The target is a toxin-antitoxin system protein from a bacterium of the candidate phyla.

Target sequence: MNKDFDNWNEDKKRLHDRVSIPFSNTREVWWCSLGINIGVEIDGKNENYERPVLILKVFNKEMLWVVPLTSKPKSNKFYFKILYGEGNESYVILSQSRILSAKRLIRKIDRLPEETFKKIIIKFKNQL

Starting binder: MNVKEFLNLSFDELRRLRRELGVEGFARYLQAIIDEAERRGTASHEQLAKARIKAGLVILEPQ

Every structure and outcome here comes from prediction, and no binding has been measured.

Arg28, in the binder's third helix, rests against the target's Met63. What does Arg28Gln do?

Result: It is expected to reduce affinity sharply, and the starting design remains the incumbent. The variant cannot be placed on the target with confidence. Arginine's long side chain or its charge may matter here, though this contact alone hardly explains so large a loss.

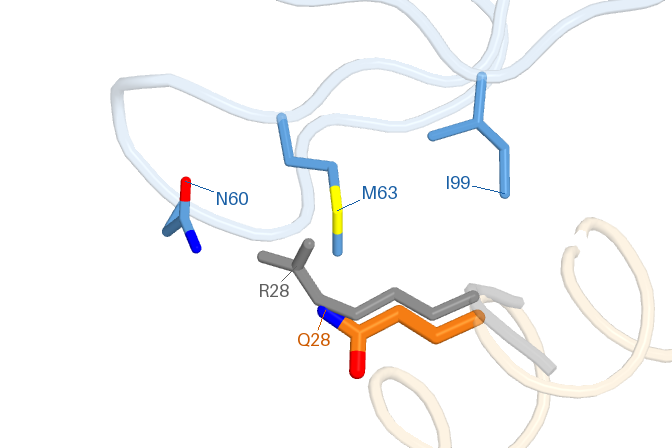
Arg28Gln near target Asn60, Met63 and Ile99, with the old side chain gray, the new one orange and target residues blue. Each close-up shows one of several predicted models, with close polar atoms joined by dashes; the text follows the consensus of the predictions, so the two can differ.

Binder Leu60, in the fourth helix, touches the target's Leu56. Is there room for Leu60Phe?

Result: The substitution is predicted to be deleterious, and the binding position becomes uncertain. Both side chains are hydrophobic, so the likely difficulty is shape: a rigid ring may not fit where a branched chain does.

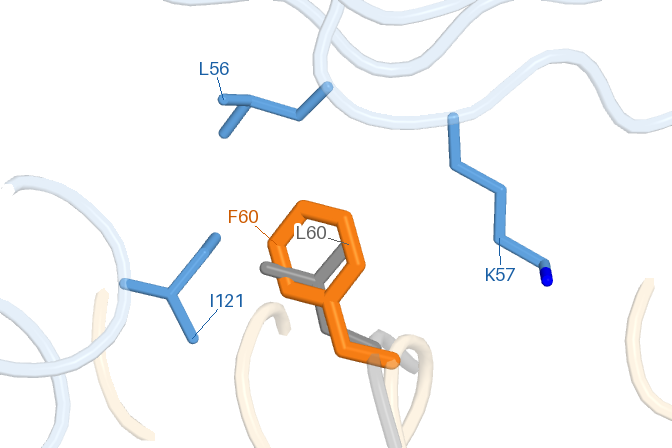
Leu60Phe with target Leu56, Lys57 and Ile121.

Also in the fourth helix, Arg52 lies against target Ser95 and Gln96 and hydrogen bonds with the backbone of Ser97, but sits near the similarly charged Arg98. How does Arg52Ala fare?

Result: The modelled interface deteriorates severely, leaving no reliable arrangement of the complex. Alanine removes the possible repulsion but cannot offer a side-chain hydrogen bond, and arginine's grip on this target loop probably outweighs its awkward charge.

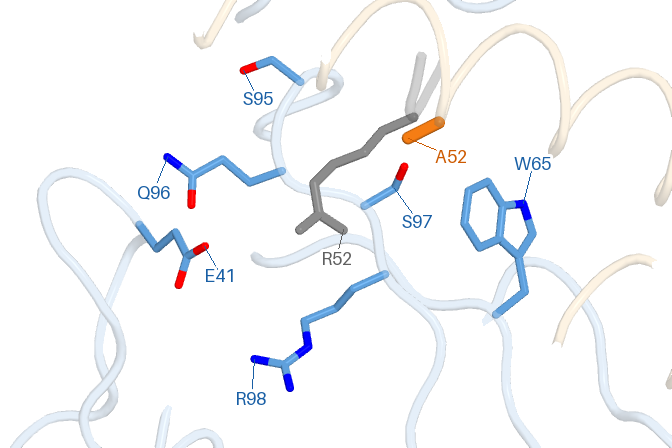
Arg52Ala with target Glu41, Trp65, Ser95, Gln96, Ser97 and Arg98.

Binder Gly56, in the fourth helix, only grazes target Trp65, while Glu61, in the following loop, has no lasting target contact. What happens with Gly56Leu and Glu61Asp together?

Result: The pair is expected to enhance affinity greatly, and this variant becomes the incumbent. The binder's new Leu56 nestles against the target's Leu56, Trp65 and Phe124, while Asp61 stays out of contact. Binder Leu30, Lys50 and Leu60 now reach target Trp65, Leu128 and Lys57, respectively, although binder Val23 leaves Lys57, Ala27 leaves Ile99, and Gln31 loses its hydrogen bond to the Ile99 backbone.

Leucine plausibly fills a hydrophobic hollow, and it also suits a helix better than glycine. Since neither substitution is tested alone, the gain belongs to the pair.

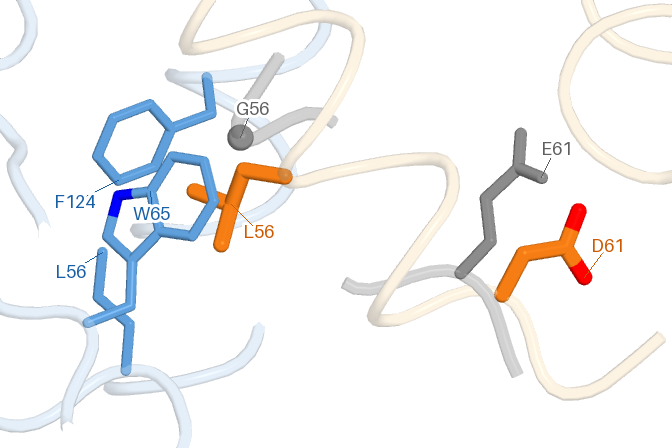
Gly56Leu and Glu61Asp, with target Leu56, Trp65 and Phe124.

Binder Leu48 sits in the fourth helix without steadily touching the target. What follows from Leu48Ile?

Result: It is expected to hurt badly, so the incumbent stands. Ile48 makes no steady contact either. Binder His45 picks up target Val40, while binder Leu30 and Lys50 lose target Trp65 and Leu128. Isoleucine branches close to the backbone and is less comfortable in a helix, so it may disturb how the binder presents its other residues.

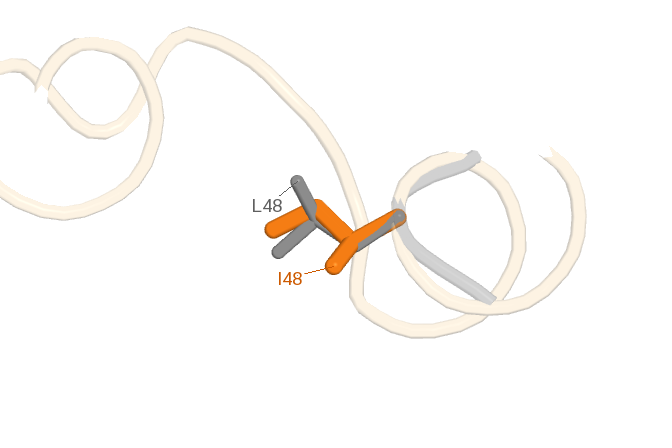
Leu48Ile, with no target residue near enough to draw.

Leu9 lies in a binder loop, likewise without a persistent target contact. Does shortening it, in Leu9Ala, matter?

Result: A large drop in affinity is predicted. Ala9 remains off the interface, and binder Arg28 loses touch with target Met63. The contacts explain little, but leucine may help hold the binder's own fold together.

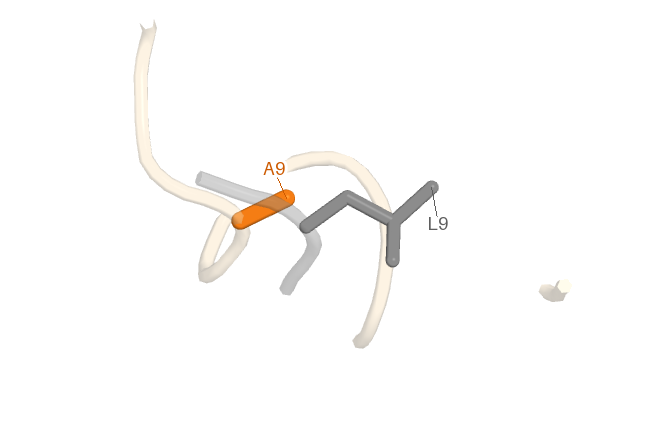
Leu9Ala, with no target residue in drawing range.

In the incumbent, binder Arg28 meets target Met63, and binder Leu60 meets target Lys57 and Ile121. What comes of combining Arg28Met with Leu60Gly?

Result: The combination is predicted to be strongly deleterious, and no dependable complex emerges. Methionine keeps some length but drops the charge, while glycine gives up side-chain packing and may loosen the helix. Either could be responsible, as both positions have already proved sensitive.

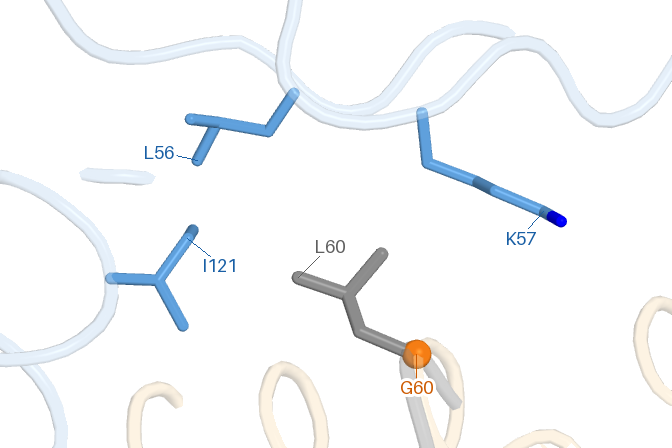
Leu60Gly, with the variant laid onto the earlier design's pose beside target Leu56, Lys57 and Ile121.

Lys54, in the binder's fourth helix, leans on target Leu128. How does an aromatic ring do there, in Lys54Tyr?

Result: Affinity is expected to fall steeply, and the binder's placement is no longer trustworthy. Lysine can lay its flexible carbon chain against leucine while keeping its charge in water, which a stiff, broad tyrosine may be unable to match.

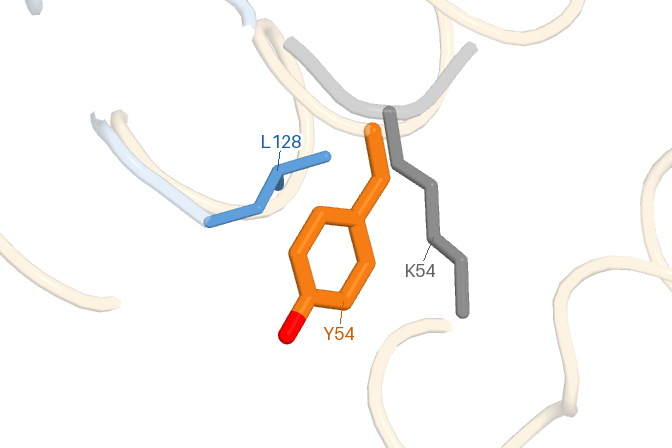
Lys54Tyr beside target Leu128.

Phe26, in the binder's third helix, has no regular contact with the target. What does the added hydroxyl of Phe26Tyr bring?

Result: The modelled interface improves, and this variant is the new incumbent. Tyr26 itself makes no steady target contact. However, binder Ala27 now touches target Trp65, and binder Gln31 meets target Arg98 and regains its hydrogen bond to the Ile99 backbone. Binder Leu30 and Lys50 give up Trp65 and Leu128. The benefit appears indirect, perhaps through a small change in how the third helix sits.

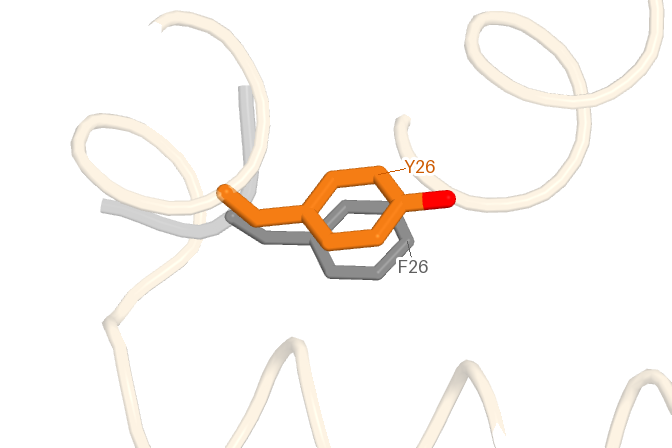
Phe26Tyr, with no target residue close enough to show.

Binder Glu24, in the third helix, hydrogen bonds to target Asn60 and touches Met63. Binder Ile53, in the fourth, is surrounded by target Phe78, Leu94, Phe124, Gln127 and Leu128. What is the effect of Glu24Lys with Ile53Asp?

Result: Together they are expected to hurt severely, and no convincing bound arrangement is found. Burying aspartate among hydrophobic side chains should be costly, and lysine cannot accept a hydrogen bond as glutamate can. Their shares of the loss cannot be separated.

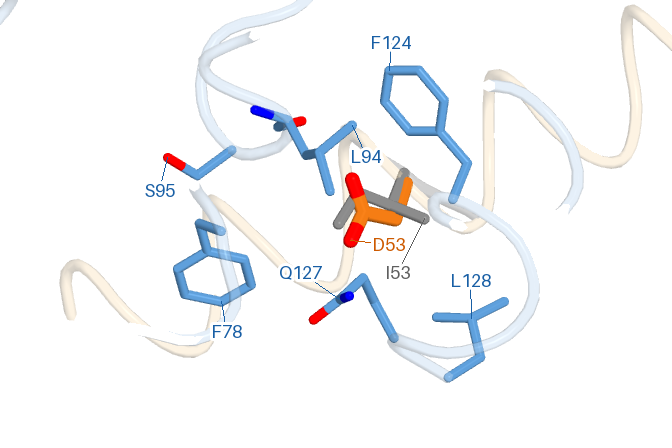
Ile53Asp, with the variant overlaid on the earlier design's pose among target Phe78, Leu94, Ser95, Phe124, Gln127 and Leu128.

Glu38, in the binder's third helix, presses against target Glu41, which is also negative. What does Glu38Gln change?

Result: It is predicted to be neutral, and the incumbent keeps Glu38. Gln38 replaces the meeting of like charges with a hydrogen bond to Glu41. That looks tidier, but if the site is exposed, water may already screen the repulsion and compete for the bond.

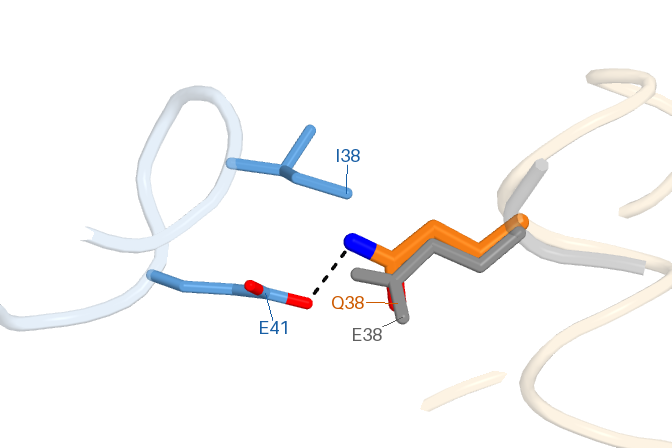
Glu38Gln with target Ile38 and Glu41.

Binder Ala55, in the fourth helix, sits against target Trp65. What if it grows, as in Ala55Tyr?

Result: The modelled interface deteriorates drastically, and the position of the binder is left in doubt. Alanine already reaches the tryptophan, so a ring probably crowds it. Unlike the neighbouring position 56, this site may have no space to fill.

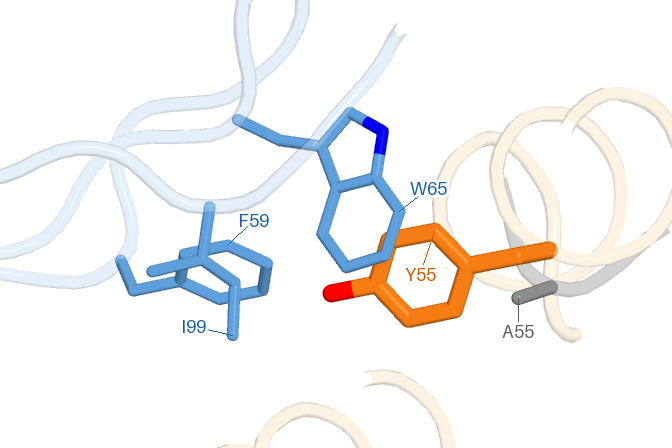
Ala55Tyr, superimposed on the earlier design's pose with target Phe59, Trp65 and Ile99.

Binder Gln31, in the third helix, contacts target Arg98 and Ile99 and hydrogen bonds to the Ile99 backbone. How does Gln31Ile compare?

Result: A major loss of affinity is expected, with no well-defined complex. Isoleucine might seem a natural partner for Ile99, but its side chain cannot hydrogen bond and could leave a polar backbone group covered and unpaired.

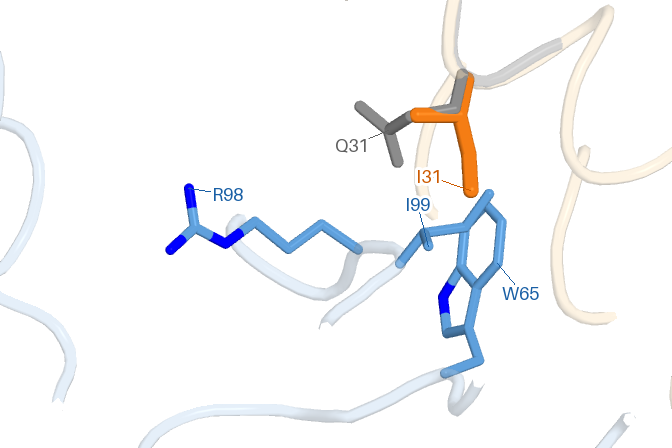
Gln31Ile, placed on the earlier design's pose with target Trp65, Arg98 and Ile99.

Binder Glu24 engages target Asn60 and Met63, and binder Ala55 touches target Trp65. What about Glu24Trp together with Ala55Glu?

Result: This variant is predicted to be highly deleterious and cannot be docked with any certainty. Tryptophan replaces a hydrogen-bond acceptor with bulk, while glutamate brings size and charge up against Trp65. Crowding at position 55 would agree with the tyrosine variant, but neither substitution is isolated here.

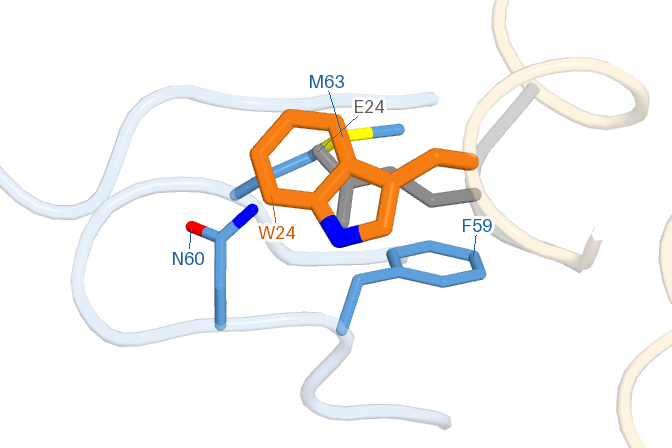
Glu24Trp, with the variant set on the earlier design's pose near target Phe59, Asn60 and Met63.

Phe11, in the binder's second helix, touches target Leu128. What happens when Phe11Met accompanies Glu24Arg, which replaces the glutamate bonded to target Asn60 and touching Met63?

Result: The pair is expected to reduce affinity, and the incumbent is retained. Met11 makes no steady target contact. Arg24 lies against target Phe59 and Met63 but lacks the hydrogen bond to Asn60. Its packing apparently fails to make up for the lost interactions, though either substitution could account for the decline.

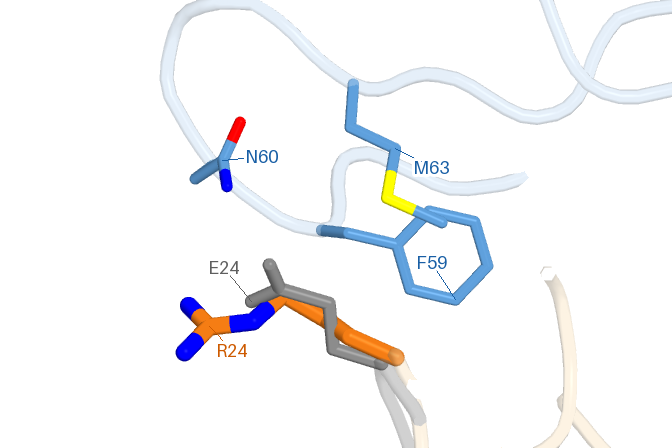
Glu24Arg with target Phe59, Asn60 and Met63.

Binder Ala49, in the fourth helix, tucks against target Phe78 and Ser95. What does Ala49Leu do to that fit?

Result: It is expected to hurt greatly, and the binder finds no credible position. Leucine suits phenylalanine chemically, but the helix probably approaches this spot too closely to admit much more than a methyl group.

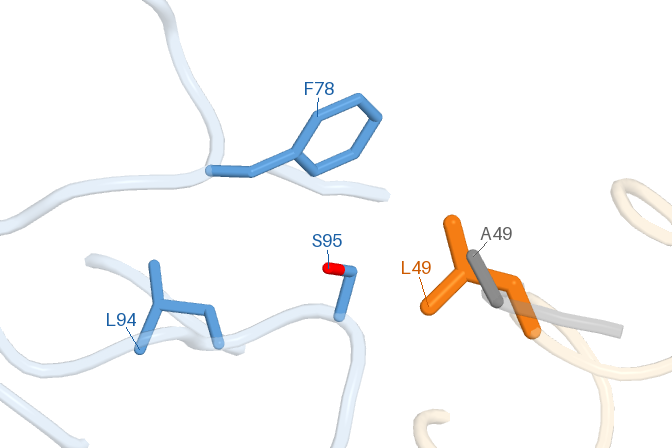
Ala49Leu with target Phe78, Leu94 and Ser95.

Binder Leu57, in the fourth helix, fits against target Phe124, Lys125 and Leu128. How does Leu57Tyr fare there?

Result: The modelled interface deteriorates substantially. Tyr57 keeps Lys125 and Leu128 but loses Phe124. Binder Ala55 also parts from target Trp65, while binder Leu60 gains target Ile121. The longer, flatter side chain probably seats less deeply and nudges the helix out of place.

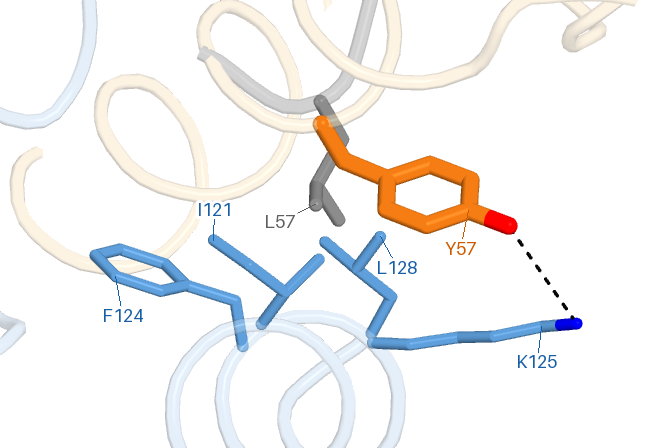
Leu57Tyr with target Ile121, Phe124, Lys125 and Leu128.

The best design overall carries Phe26Tyr, Gly56Leu and Glu61Asp. Its interface is modelled with confidence, and it is predicted to bind far better than the starting design.

Final binder: MNVKEFLNLSFDELRRLRRELGVEGYARYLQAIIDEAERRGTASHEQLAKARIKALLVILDPQ

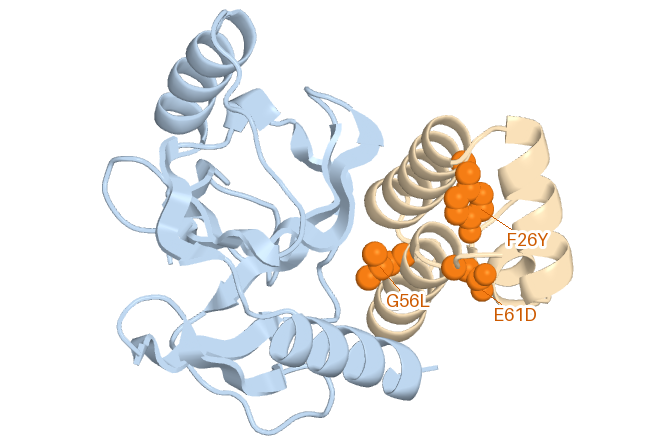
The whole final complex, with the target pale blue, the binder pale orange and side chains that differ from the start as orange spheres.

What, then, does this target want from a binder? The predictions favor a fourth helix with closely fitted aliphatic side chains. Binder Ile53, Leu56 and Leu57 gather around target Phe124, with binder Leu56 and Ile59 also covering target Trp65. Small alanines suit binder positions 49 and 55, facing target Phe78 and Trp65, while Lys54 and Leu60 are preferred to aromatic rings.

Around this hydrophobic centre, the predictions favor polar side chains that pair with the target: binder Arg52 with the Ser97 backbone, Gln31 with the Ile99 backbone and, less certainly, Glu24 with Asn60. Arginine is also favored at binder position 28, against target Met63, while glutamate and glutamine do about equally well at 38. Away from direct contact, the preferred binder residues are Leu9, Tyr26 and Leu48.

The predictions argue against adding bulk where the fit is already close, trading away hydrogen bonds to the target's backbone, and treating residues off the interface as free to change. Charge in the hydrophobic site at binder position 53 is probably best avoided too.